Nanobody designs against a bacterial response regulatory domain-containing protein

Target, a bacterial response regulatory domain-containing protein: MKLRSILLIDDNEADNFLHKLVIRDAGCTEQVVAVNGGQEALDYLRQAEEGLHSPPDLIFLDINMPGMDGWEFLEEYKKMQVARENQIVAVMLTTSPNPDDQEKAKQIPEISRYVNKPLSQLILEEIIREFFPGRC

Starting nanobody, numbered sequentially rather than by an antibody scheme: QVQLQESGGGLVQAGGSLRLSCAASGSTFIFDIMGWYRQAPGKEREFVAAISSLGSTGYRDSVKGRFTISRDNAKNTVYLQMNSLKPEDTAVYYCAAYKLLADDNTVYWGQGTQVTVSS

Co-folded model of the target and the binder:
Amino acid sequence: MKLRSILLIDDNEADNFLHKLVIRDAGCTEQVVAVNGGQEALDYLRQAEEGLHSPPDLIFLDINMPGMDGWEFLEEYKKMQVARENQIVAVMLTTSPNPDDQEKAKQIPEISRYVNKPLSQLILEEIIREFFPGRC
Amino acid sequence: QVQLQESGGGLVQAGGSLRLSCAASGSTFIFDIMGWYRQAPGKEREFVAAISSLGSTGYRDSVKGRFTISRDNAKNTVYLQMNSLKPEDTAVYYCAAYKLLADDNTVYWGQGTQVTVSS
Repeated sequence: MKLRSILLIDDNEADNFLHKLVIRDAGCTEQVVAVNGGQEALDYLRQAEEGLHSPPDLIFLDINMPGMDGWEFLEEYKKMQVARENQIVAVMLTTSPNPDDQEKAKQIPEISRYVNKPLSQLILEEIIREFFPGRC
Repeated sequence: QVQLQESGGGLVQAGGSLRLSCAASGSTFIFDIMGWYRQAPGKEREFVAAISSLGSTGYRDSVKGRFTISRDNAKNTVYLQMNSLKPEDTAVYYCAAYKLLADDNTVYWGQGTQVTVSS
């Protein structure tokens, strides 16, 4: 059974389009939603709390965003009802691996994986196999 | 070494059509994604369209319905059919090709081809 939706949180329009193509080719979700920053992501997730749409099963979160970065988003996200009441898998994306960021991500229980951008089909399939076994 | 060569640009009247081509040479593999970006003077380069090796496509909203991307995997070539052209489509169009590996991703860029749409 497919995932209901995957949420892409990234200010880079091109990366959002590329990741949509990777996800569509995998055929693992009914819907892909992209938002252009941390605040827009919070607004989207609040709409899910209000019942306007289903919460996502999987989030891909860019670390480096203007305004509200990925770390700042996570501080607000962990306080949200949608985060506490749903088993949402969150994966952080980076353009450049940084051991300090990797170690920081390990300390955050909401983060399941830390991977390089752009997301490849092989990495996406590994994530689905690990966190959503039997789905896709 | 990989090289991308764009062609098909030029001057066209508003409402007209152009077809861009981009051929990759020096590659022993099929690219995972090929696509087009554009840059107008004084503006940032922006995404236009992309197509995966499996044929999935994505388009910028402002070109959706007017532009069609396609590719020929055997020729390692990507095409952009541009219909109903508007003056705001005027830009240098750049081909991009992506090889996406689990832990190493490479993007290749063409030199660009000028598209000018007169009103």

All structures and binding outcomes here are computed predictions, and none has been measured.

Q: Is complex formation favoured or disfavoured by the nanobody edits Y59→F and Y98→V?

A: Strongly disfavoured, the model predicts. Y98 in CDR3 rests against target L18, while Y59 in CDR2 only grazes target F17. The edited design has no reliable placement on the target. Valine may be too short to reach L18, but the two edits cannot be judged separately. The starting design remains the current lead.

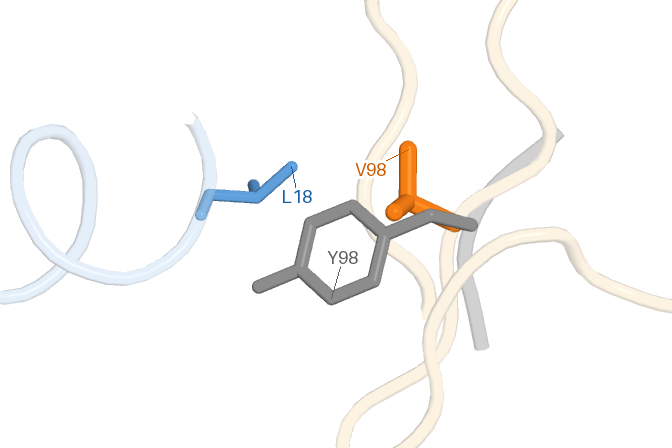
Y98→V beside target L18, with the old side chain gray, the new one orange and the target blue. Throughout, dashed lines are the polar contacts of just the one model drawn; some don't hold up in repeat predictions, and the text doesn't count them.

Q: What is the expected affinity change for the A102→W design?

A: A decrease. A102 in CDR3 sits against target I123, and tryptophan keeps that contact while also reaching target E126. The added contact does not explain the loss, though a large ring may be awkward to fit in this loop. The edit is dropped.

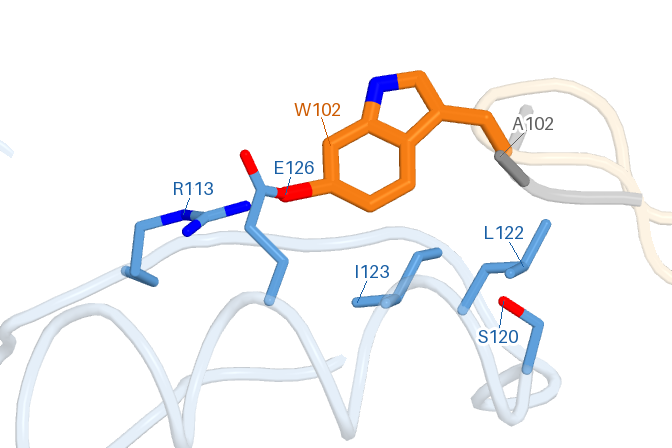
A102→W with target R113, S120, L122, I123 and E126.

Q: Is S56→L positive, negative or null for affinity?

A: Strongly negative, by prediction. S56 in CDR2 hydrogen-bonds to target D25, and with leucine the model finds no convincing complex. Leucine cannot replace the hydroxyl, and it probably puts nonpolar bulk beside a charged group that needs polar partners. S56 stays.

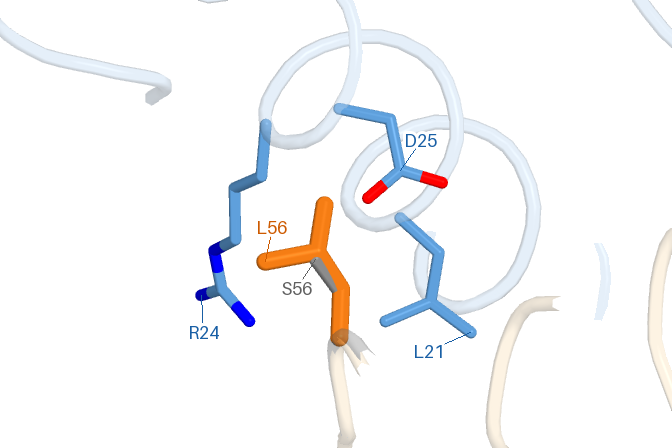
S56→L laid onto the earlier design's pose, with target L21, R24 and D25.

Q: Does Y59→H favour or disfavour complex formation?

A: It favours it in the model. Histidine, like tyrosine before it, only brushes target F17, so the contacts do not explain the gain. This design becomes the current lead.

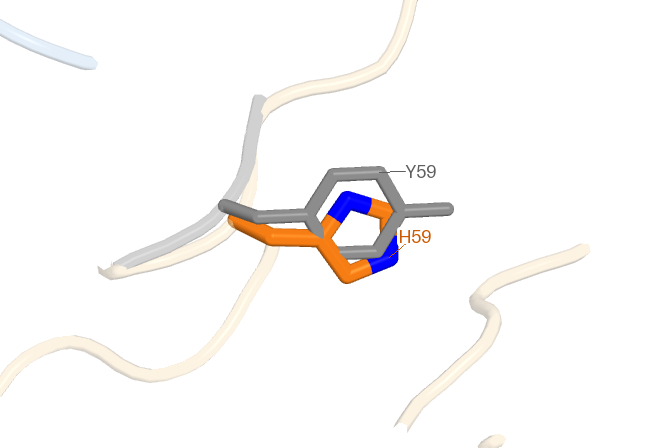
Y59→H, with no target residue close enough to be drawn.

Q: What affinity change is expected from N105→D?

A: A large predicted decrease. N105 in CDR3 lies against target P118 and hydrogen-bonds to its backbone. With aspartate, the binding arrangement becomes uncertain. Aspartate has a similar shape but a negative charge, which is probably unwelcome near backbone carbonyl oxygens. The current lead is unchanged.

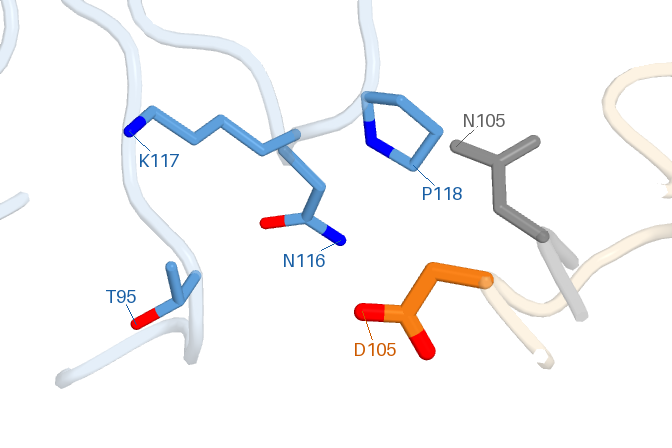
N105→D with target T95, N116, K117 and P118.

Q: Rate N105→S as positive, negative or null for affinity.

A: Positive, the model suggests. Serine keeps the contact with target P118 but gives up the backbone hydrogen bond, so that bond appears dispensable. A small, neutral side chain may simply fit better, which also points to charge as the trouble with aspartate. The current lead now carries Y59→H and N105→S.

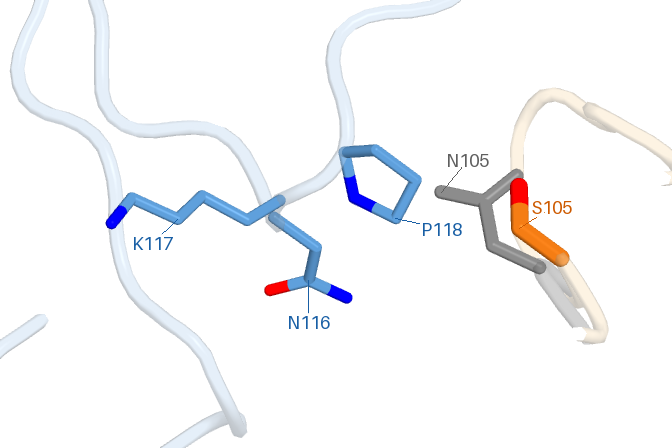
N105→S with target N116, K117 and P118.

Q: Is complex formation favoured or disfavoured by I33→G with A102→S?

A: Heavily disfavoured in the prediction. I33 in CDR1 nestles against target L18 and L21, and A102 meets target I123. The edited nanobody cannot be placed with confidence. Glycine removes a hydrophobic side chain, and serine brings a hydroxyl to a nonpolar contact, so either could contribute. Neither is kept.

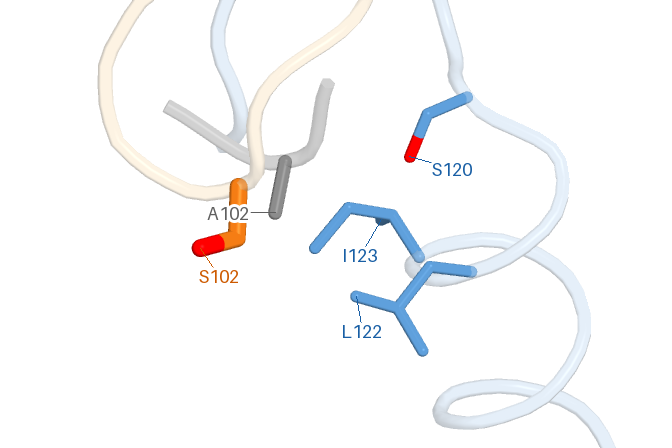
A102→S with target S120, L122 and I123.

Q: What is the expected affinity change for I33→W with Y98→L?

A: A large decrease. I33 and Y98 both contact target L18, with I33 also covering target L21, and no dependable complex emerges once they are replaced. Both new residues are hydrophobic, so shape probably matters: tryptophan may crowd the target helix, or leucine may leave a gap. Both edits are dropped.

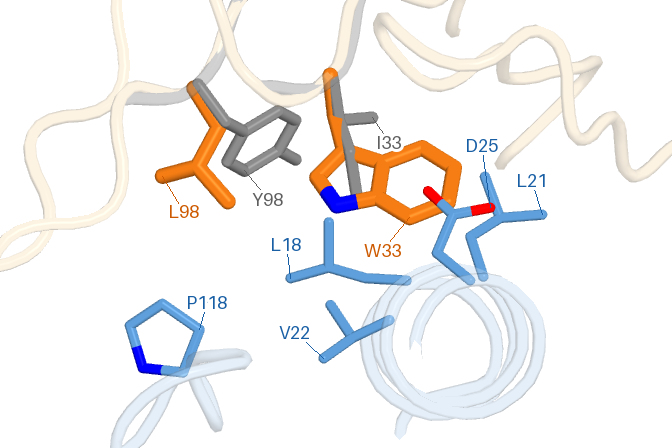
I33→W and Y98→L laid onto the earlier design's pose, with target L18, L21, V22, D25 and P118.

Q: With H59 and S105 in place, is A102→W positive, negative or null for affinity?

A: Negative again, as modelled. Where alanine meets target I123, tryptophan now covers target L122 as well. Touching more hydrophobic surface is evidently not enough, and the contacts leave the loss unexplained. The current lead stands.

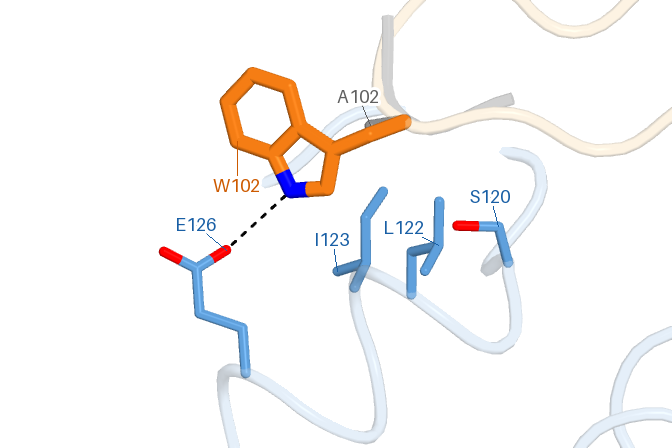
A102→W with target S120, L122, I123 and E126.

Q: Do A50→T and Y98→K together favour or disfavour complex formation?

A: They are predicted to disfavour it strongly. A50 in CDR2 lies at the edge of target L21, and Y98 leans on target L18. The new design has no well-defined bound position. A lysine charge beside leucine is a plausible cause, though crowding by threonine cannot be excluded. Neither edit carries forward.

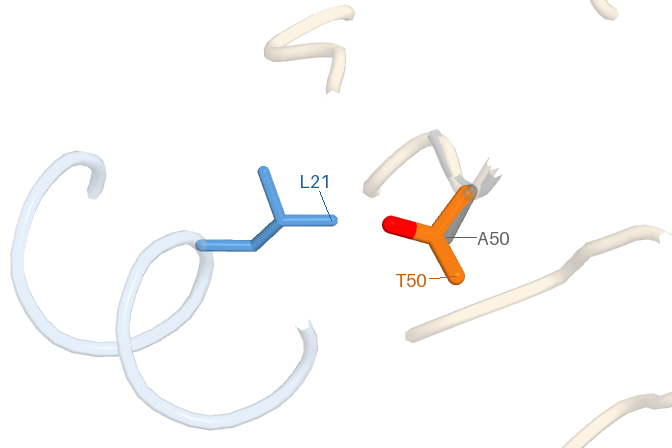
A50→T laid onto the earlier design's pose, with target L21.

Q: What affinity change is expected from A50→G?

A: None to speak of. Glycine, like alanine, hardly reaches target L21, so the methyl group seems to contribute little. Elsewhere, nanobody A102 gains a contact with target L122, without a net benefit. The current lead keeps A50.

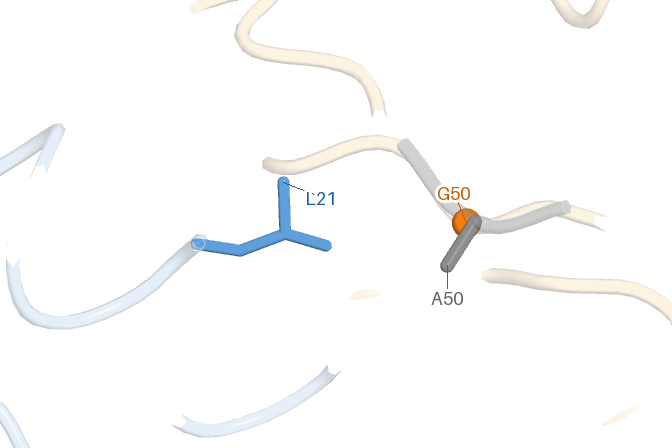
A50→G with target L21.

Q: Rate S56→D with S105→A as positive, negative or null for affinity.

A: Very negative, according to the model. S56 hydrogen-bonds to target D25 and S105 touches target P118, but the edited design yields no trustworthy structure of the complex. Aspartate would probably repel D25, although the effect of alanine is not isolated. Both serines stay.

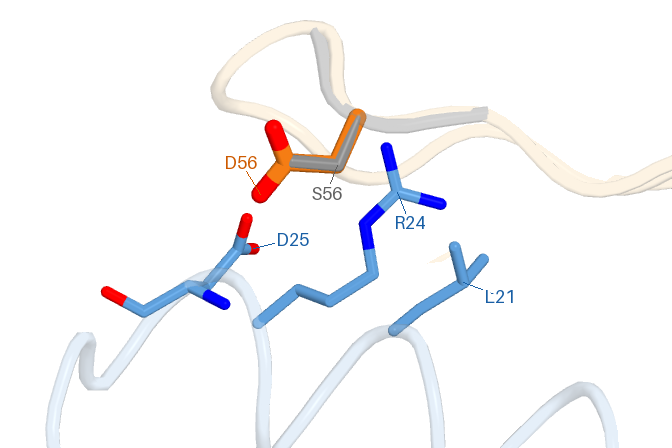
S56→D laid onto the earlier design's pose, with target L21, R24 and D25.

Q: Is complex formation favoured or disfavoured by L54→H?

A: Disfavoured, as computed. L54 in CDR2 rests on target D25, and histidine keeps that contact while adding a hydrogen bond to it. The new bond may not repay the cost of taking water away from a polar ring, but the contacts alone do not settle this. L54 is retained.

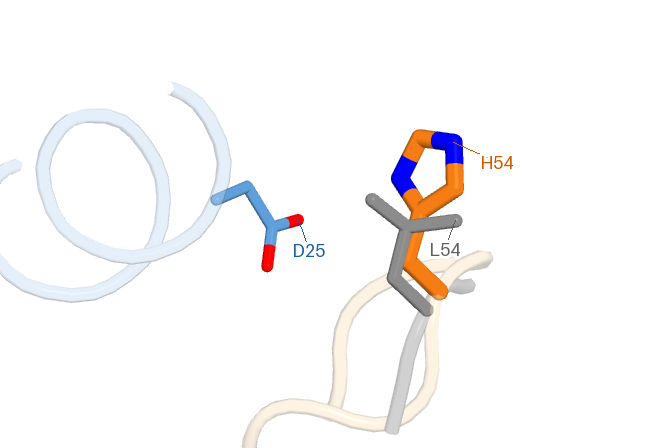
L54→H with target D25.

Q: What is the expected affinity change for S56→G with L100→T?

A: A steep decrease. In the current lead, S56 bonds to target D25 and L100 in CDR3 presses against target P118. After the edits, the model cannot settle on a placement. Glycine loses the hydroxyl and threonine offers less nonpolar surface, so either or both may be responsible. The pair is dropped.

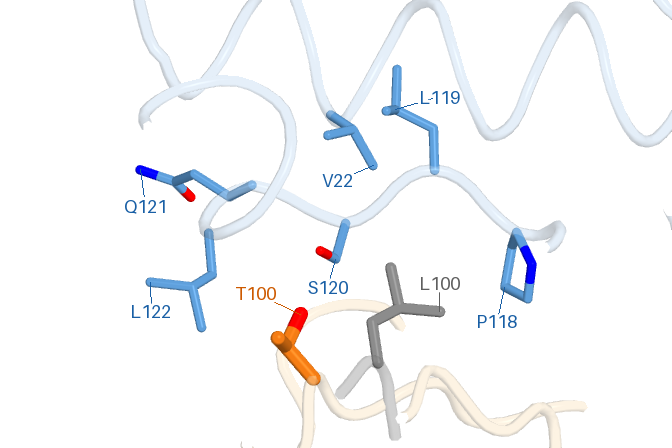
L100→T with target V22, P118, L119, S120, Q121 and L122.

Q: Is T57→Q positive, negative or null for affinity?

A: Null, by prediction. T57 in CDR2 makes a backbone hydrogen bond to target R24, whereas glutamine merely skims target L21. That bond seems to matter little, and the current lead keeps T57.

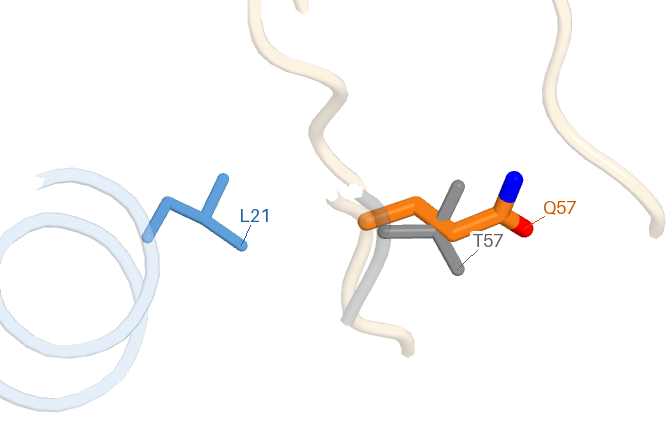
T57→Q with target L21.

Q: Do L101→G and A102→W together favour or disfavour complex formation?

A: They favour it, the model predicts. L101 scarcely meets target S120, while glycine makes a backbone hydrogen bond to it. Tryptophan extends the contact at position 102 from target I123 to L122 and E126. Since A102→W alone fares worse in this same lead, glycine may give the loop the freedom to seat the ring. L101→G is not tested alone, however, so it could also supply the gain itself. Both edits join the current lead.

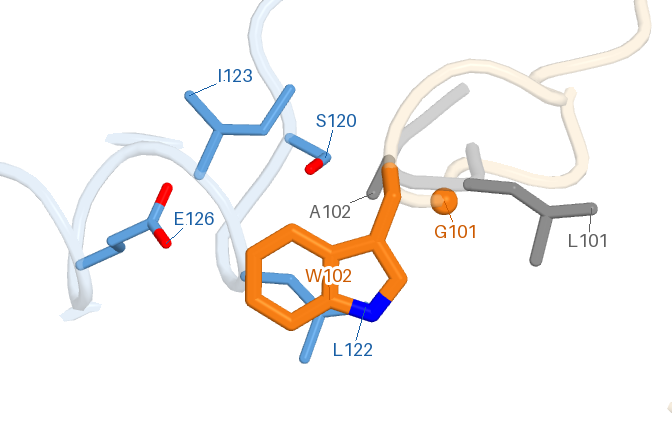
L101→G and A102→W with target S120, L122, I123 and E126.

Q: What affinity change is expected from the reversal H59→Y?

A: Essentially none. Either residue makes only glancing contact with target F17. The earlier advantage of histidine does not show alongside the edited CDR3, and the contacts do not say why. H59 stays.

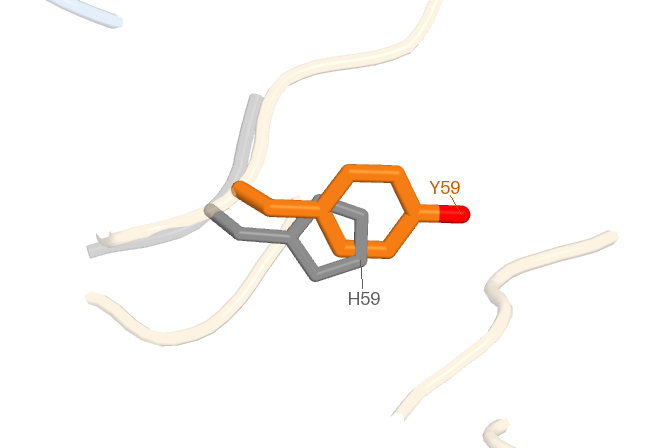
H59→Y, with no target residue near enough to be drawn.

The best design overall carries Y59→H, L101→G, A102→W and N105→S. It is predicted to bind far better than the starting design, and its interface is modelled with confidence.

Final nanobody: QVQLQESGGGLVQAGGSLRLSCAASGSTFIFDIMGWYRQAPGKEREFVAAISSLGSTGHRDSVKGRFTISRDNAKNTVYLQMNSLKPEDTAVYYCAAYKLGWDDSTVYWGQGTQVTVSS

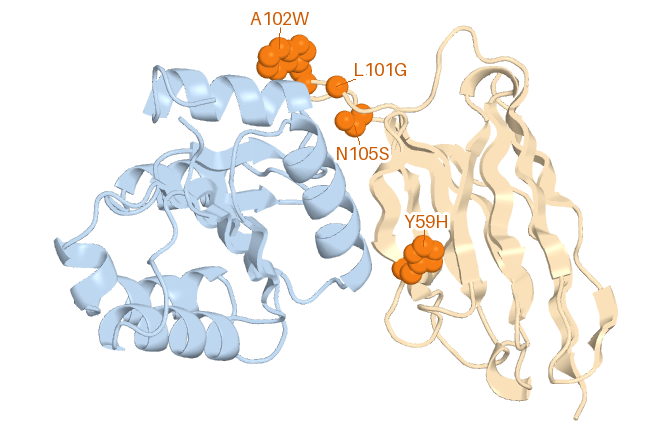
The whole final complex, with the target pale blue, the nanobody pale orange and the side chains that differ from the start as orange spheres.

Along the target helix from E13 to D25, the predictions favour hydrophobic contacts in the middle and polar partners at the ends. Nanobody I33 covers target L18 and L21, with Y98 also on L18. Target D25 takes hydrogen bonds from the small hydroxyl side chains of nanobody S52 and S56, with L54 alongside. Every design that alters I33, S56 or Y98 fares far worse, though only S56 is edited alone. In the framework, Y37 meets target A14, F47 meets target A14 and F17, and R60 forms a salt bridge with target E13. These three and S52 are untested.

From target P118 to E126, the predictions favour a CDR3 with leucine at 100 and a small, neutral serine at 105, both against P118. They also favour glycine at 101, bonded through the backbone to target S120, paired with tryptophan at 102 over target L122, I123 and E126.

The predictions argue against losing the hydroxyl at 56, putting histidine at 54 or aspartate at 105, and adding tryptophan at 102 while 101 is still leucine. Positions 50, 57 and 59 appear more tolerant. An extra contact or hydrogen bond does not by itself improve predicted binding to this target.